User: The target is a Roadblock/LAMTOR2 domain-containing protein from Longimonas.

Target sequence: MATSDALHDLLYELSDAVPGQIHGSLIASRDGLLITETLSDSEEAERIAAMVATTLGVSRRMARRLGAGVLNETAISATERRIQMYLIGSEGALAVVTAADANVALINIQARKVVKSAEPLLRDTNP

Starting binder: DDDDDKFWDALIAILKVLKNIDNKDKRVRLISKSGKELEFDIKEYRKNRDKYQLELAIFIAVHGKFELIIEDIDDN

Backbone model:
Amino acid sequence: MATSDALHDLLYELSDAVPGQIHGSLIASRDGLLITETLSDSEEAERIAAMVATTLGVSRRMARRLGAGVLNETAISATERRIQMYLIGSEGALAVVTAADANVALINIQARKVVKSAEPLLRDTNP
Amino acid sequence: DDDDDKFWDALIAILKVLKNIDNKDKRVRLISKSGKELEFDIKEYRKNRDKYQLELAIFIAVHGKFELIIEDIDDN
Repeated sequence: MATSDALHDLLYELSDAVPGQIHGSLIASRDGLLITETLSDSEEAERIAAMVATTLGVSRRMARRLGAGVLNETAISATERRIQMYLIGSEGALAVVTAADANVALINIQARKVVKSAEPLLRDTNP
Repeated sequence: DDDDDKFWDALIAILKVLKNIDNKDKRVRLISKSGKELEFDIKEYRKNRDKYQLELAIFIAVHGKFELIIEDIDDN
């Protein structure tokens, strides 16, 4: 089984664990490149992956400069959707697009399970 | 909208090039039309990807079109 297939299964399981609240998700490499997604438009997903990597990079630097410590997550809260973004160790990133009124606590719990499972899979493919 | 897509597509293209460089003894240079440069070694990139990915994004956003050059470090 290819690593991207295993990662895709994790995204599918995430959606199943939080029924009706997740519009899609993606995993990006530490190079900021798309690995897998459930957004249905892979060209747009590539752009979103680069945006996620940039956002997390700025977030991490801001957290360091302001003495906040290690970044846990970055969130975009907007009128129609919420976007939760997580570092997968030093190996990549997870982004989860949810309803604006999603259960953030449950999303975080389930997303962090994906992060934990994805990290070793990504480490095996990153140079 | 179209300009925004071009920005992200340019960044993606560079990120793909950097991922596919196998030899860590390479140097990357971006040179804008006005002659501004962003330069780093692949080994430094690999040690601090988020720093250089941010610098690349800023360079493209500020300077626009650029030439990408990949060169050997130790031929001199």

Model: Every structure and binding outcome here is computed rather than measured.

User: Is editing binder Gln53 to Arg affinity-enhancing, affinity-reducing or neutral?

Model: It is predicted to be strongly affinity-enhancing, and it carries forward. In helix 3, Gln53 hydrogen-bonds to the backbone of target loop residues Arg30 and Asp31. The longer arginine keeps those bonds and reaches a target helix, bonding to the backbone of Ala53 and resting against Ala53 and Thr54. Bridging loop and helix probably explains the gain.

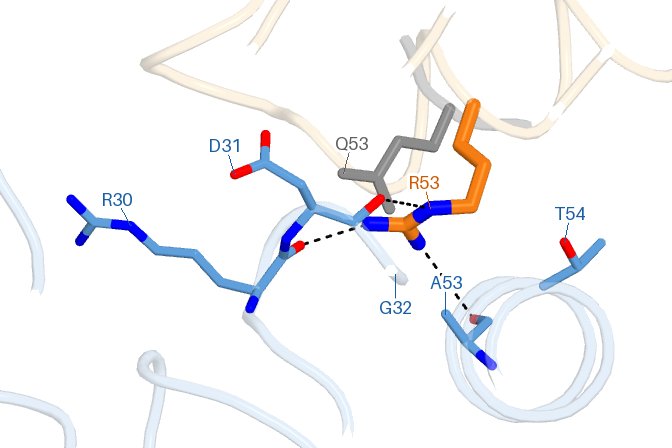
Gln53 to Arg, with the old side chain gray, the new one orange, and target Arg30, Asp31, Gly32, Ala53 and Thr54 blue. Only one of the repeated predictions is pictured each time, with dashes for its possible hydrogen bonds; a bond that most other predictions lack is treated as absent in the text.

User: Does the Arg53 to Ile variant bind more or less avidly than the best design so far?

Model: Far less avidly, by prediction. Isoleucine touches target Asp31, but its short hydrocarbon side chain cannot replace arginine's hydrogen bonds to the target backbone.

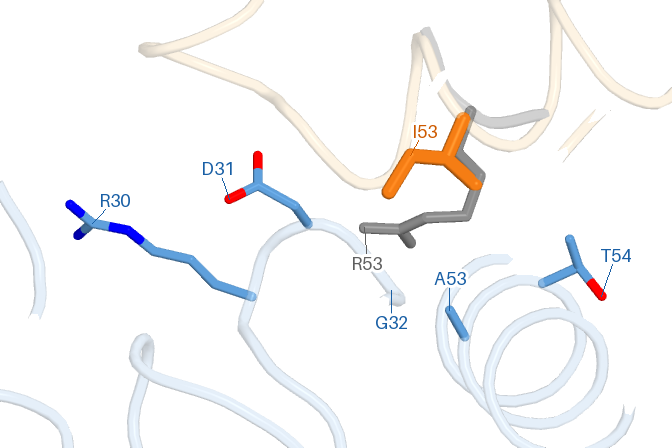
Arg53 to Ile, with target Arg30, Asp31 and Ala53.

User: How does Tyr45 to Phe compare with the best design so far?

Model: Its predicted affinity falls far short. Tyr45, in binder helix 2, hydrogen-bonds to target Asp31. Phenylalanine lacks the hydroxyl and only grazes that residue, suggesting the bond matters.

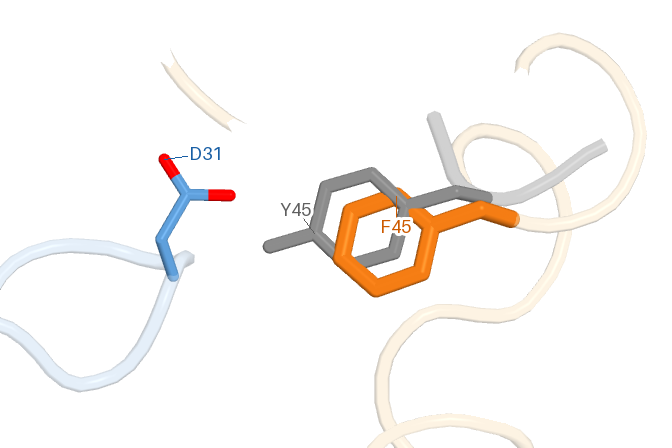
Tyr45 to Phe, with target Asp31.

User: How would you classify Asp1 to Ser?

Model: As affinity-enhancing in the predictions, so Ser1 joins Arg53 in the best design so far. Neither residue at this loop position, the binder's N-terminus, steadily touches the target, and the contacts don't explain the gain.

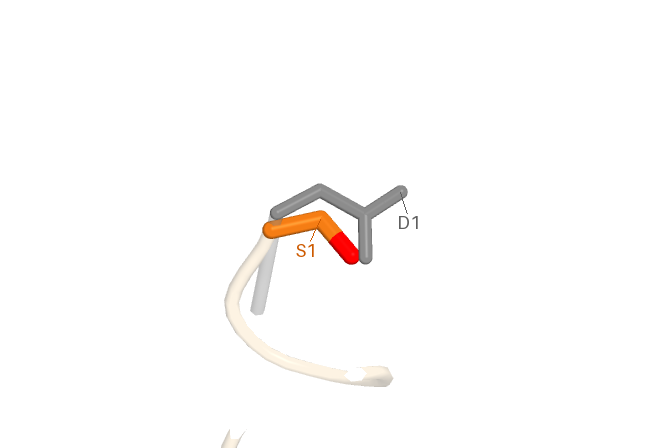
Asp1 to Ser, with no target residue close enough to draw.

User: Does the Ala57 to Lys variant bind more or less avidly?

Model: It is expected to bind far less avidly. Ala57, in binder helix 3, has no steady target contact, whereas lysine touches and hydrogen-bonds to target Thr54. However, binder Tyr45 loses its bond to target Asp31, and binder Arg49 stops leaning on target Arg30. The larger side chain may disturb the fit around the loop.

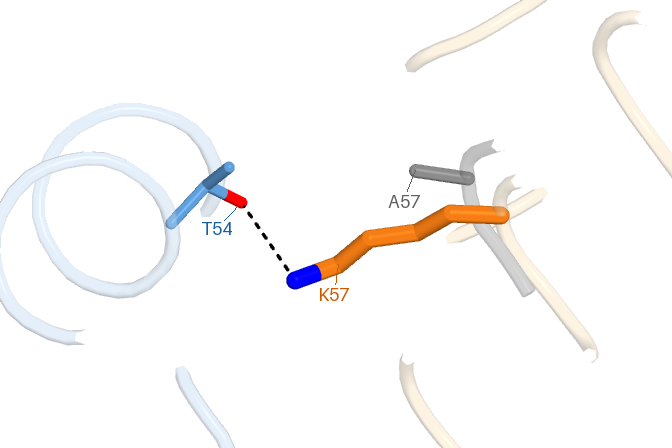
Ala57 to Lys, with target Thr54.

User: How does Ile12 to Val compare in affinity?

Model: It closely matches the best design so far in predicted affinity, and Ile12 stays. From helix 1, isoleucine lies against target Glu46, Arg47 and Ala50. The smaller valine retains only Glu46, but its branched, hydrophobic side chain apparently suffices.

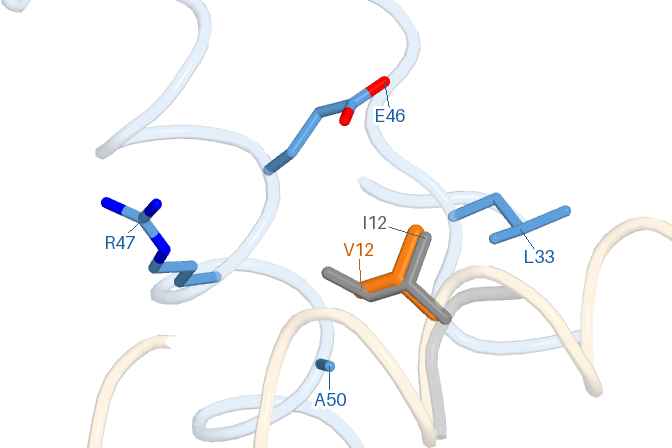
Ile12 to Val, with target Leu33, Glu46, Arg47 and Ala50.

User: Does Lys19 to Met enhance affinity, reduce it or leave it unchanged?

Model: It reduces predicted affinity. Lys19, in binder helix 1, touches target Asp31 and Leu33, while methionine keeps only Leu33. Losing a positive charge near the acidic Asp31 may be the cost.

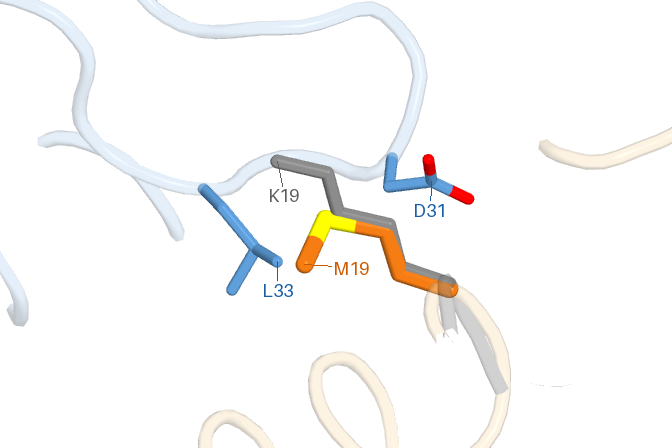
Lys19 to Met, with target Asp31 and Leu33.

User: Is binding more or less avid with Asp5 to His?

Model: Much less avid, as modelled. Asp5, in binder helix 1, forms a salt bridge with target Arg47. Histidine still touches that arginine but lacks the negative charge to pair with it, which likely explains the drop.

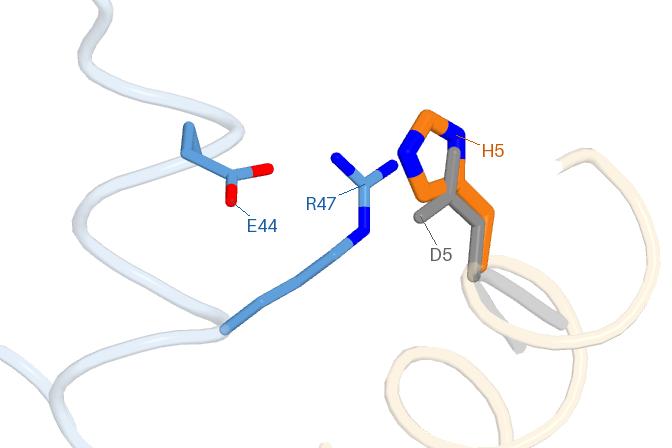
Asp5 to His, with target Glu44 and Arg47.

User: Where does Arg49 to Glu stand against the best design so far?

Model: Far below it in computed affinity. Arg49, in binder helix 3, forms a salt bridge with target Asp31 while sitting near the positive target Arg30. Glutamate pairs with Arg30 instead but puts negative charge beside Asp31, which also loses its bond to binder Tyr45. Satisfying Asp31 seems to matter more.

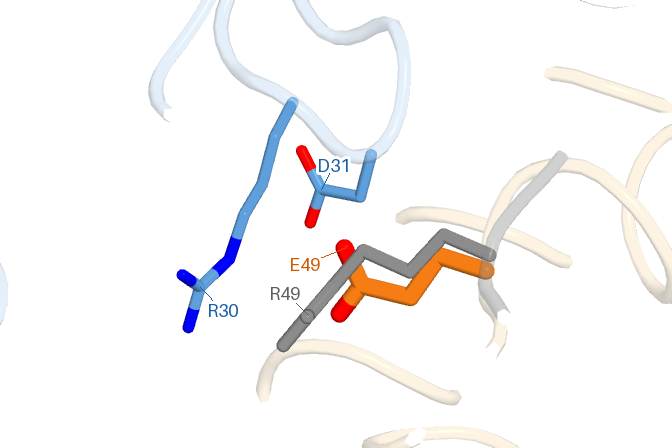
Arg49 to Glu, with target Arg30 and Asp31.

User: Is Ile12 to Thr enhancing, reducing or neutral?

Model: Strongly affinity-reducing, by prediction. Isoleucine's packing against target Glu46, Arg47 and Ala50 gives way to glancing contacts with target Leu33, Glu46 and Ala50. Binder Arg53 also loses its bond to the backbone of target Asp31. Since the similarly sized valine is tolerated, threonine's polarity is the likelier problem.

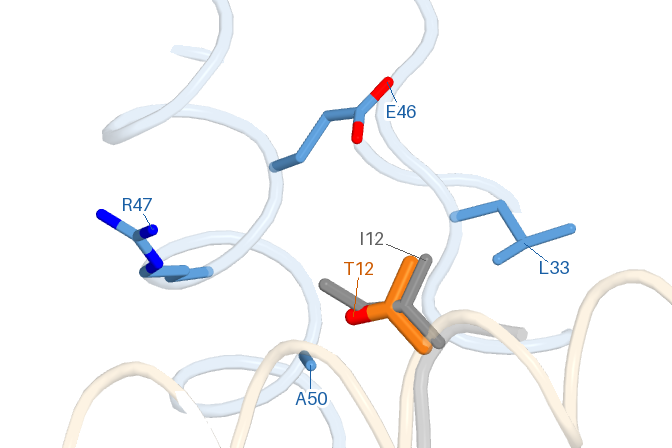
Ile12 to Thr, with target Leu33, Glu46, Arg47 and Ala50.

User: Does the Asp9 to Phe variant bind more or less avidly?

Model: Far less avidly, the predictions say. Asp9, in binder helix 1, forms a salt bridge with target Arg47 despite the nearby negative charge of target Glu43. Phenylalanine cannot make that bridge, a plausible cause, though its placement is too uncertain to describe new contacts.

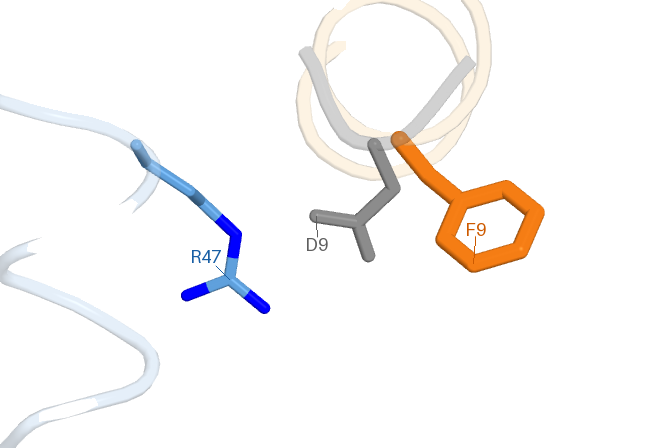
Asp9 to Phe, with target Arg47.

User: How does Arg53 to Ile compare now that the binder carries Ser1?

Model: Its predicted affinity again falls far short. Arginine's bonds to the backbone of target Arg30, Asp31 and Ala53 give way to simple contact with Asp31, and binder Asp50 again loses touch with target Gly57.

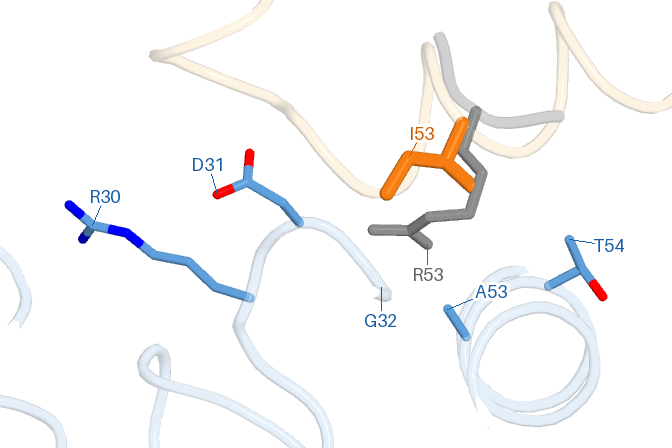
Arg53 to Ile, with target Arg30, Asp31 and Ala53.

User: How would you classify Asp2 to Asn?

Model: As about neutral for predicted affinity, so Asp2 stays. Neither side chain, at the start of binder helix 1, steadily contacts the target, so this charge probably contributes little.

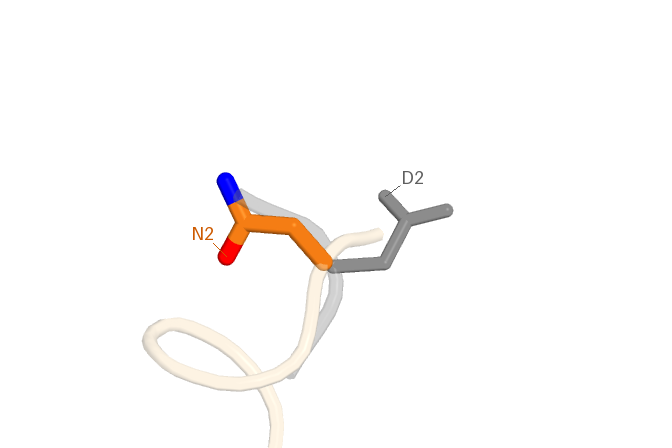
Asp2 to Asn, with no target residue close enough to draw.

User: Is binding more or less avid with Arg49 to Pro?

Model: It is computed to be far less avid. Proline keeps contact with target Arg30 but loses the packing and salt bridge with target Asp31, and it may also strain binder helix 3. A new backbone hydrogen bond from binder Arg46 to target Arg30 apparently cannot compensate.

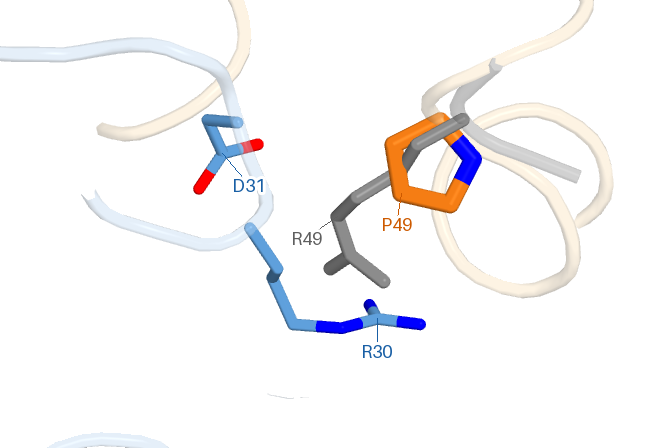
Arg49 to Pro, with target Arg30 and Asp31.

User: How does Leu15 to Gln compare with the best design so far?

Model: It trails far behind in modelled affinity. From binder helix 1, both side chains touch target Leu33, but a polar amide probably suits that hydrophobic partner poorly. Binder Arg53 also loses its bonds to the backbone of target Asp31 and Ala53.

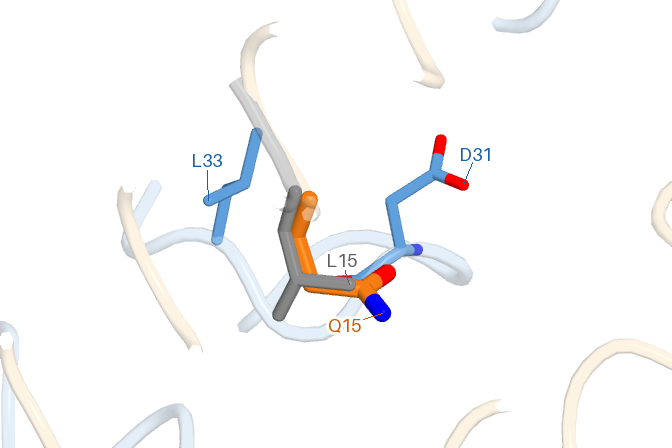
Leu15 to Gln, with target Asp31 and Leu33.

User: Is Arg53 to Asn enhancing, reducing or neutral?

Model: It is predicted to be strongly affinity-reducing. Asparagine may be too short to link the target backbone at Arg30, Asp31 and Ala53 as arginine does, but it cannot be placed reliably, so this reason is tentative.

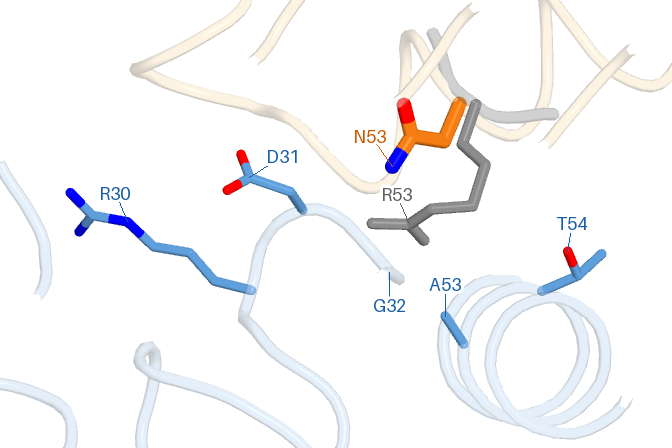
Arg53 to Asn, with target Arg30, Asp31 and Ala53.

User: Which design is best overall?

Model: The one combining Gln53 to Arg and Asp1 to Ser. It is predicted to bind far better than the start, with a confidently modelled interface.

Final binder: SDDDDKFWDALIAILKVLKNIDNKDKRVRLISKSGKELEFDIKEYRKNRDKYRLELAIFIAVHGKFELIIEDIDDN

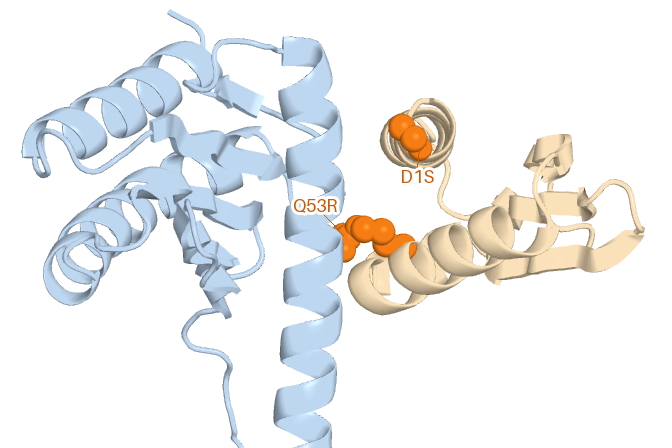
The final complex, with the target pale blue, the binder pale orange, and binder Ser1 and Arg53 as orange spheres.

User: What does this target want from a binder?

Model: The predictions favor a long hydrogen-bond donor at binder position 53, with arginine linking the backbone of the target's loop and helix. Around target Asp31, they favor the binder's Tyr45 hydroxyl and positive Arg49 and Lys19. In binder helix 1, they favor acidic Asp5 and Asp9 facing target Arg47, hydrophobic isoleucine or valine at 12, and Leu15 against target Leu33. Serine is preferred to aspartate at position 1, for unclear reasons.

Other modelled contacts remain untested by edits: binder Trp8 lies against target Arg47, Ala50 and Met51, binder Leu54 meets target Val58, and binder Lys16 and Asp50 form salt bridges with target Glu46 and Arg60, respectively.

In the binder, the predictions argue against polar residues at 12 or 15, shorter side chains at 53, lysine at 57, removing the hydroxyl at 45, and giving up the charges at 5, 9, 19 or 49.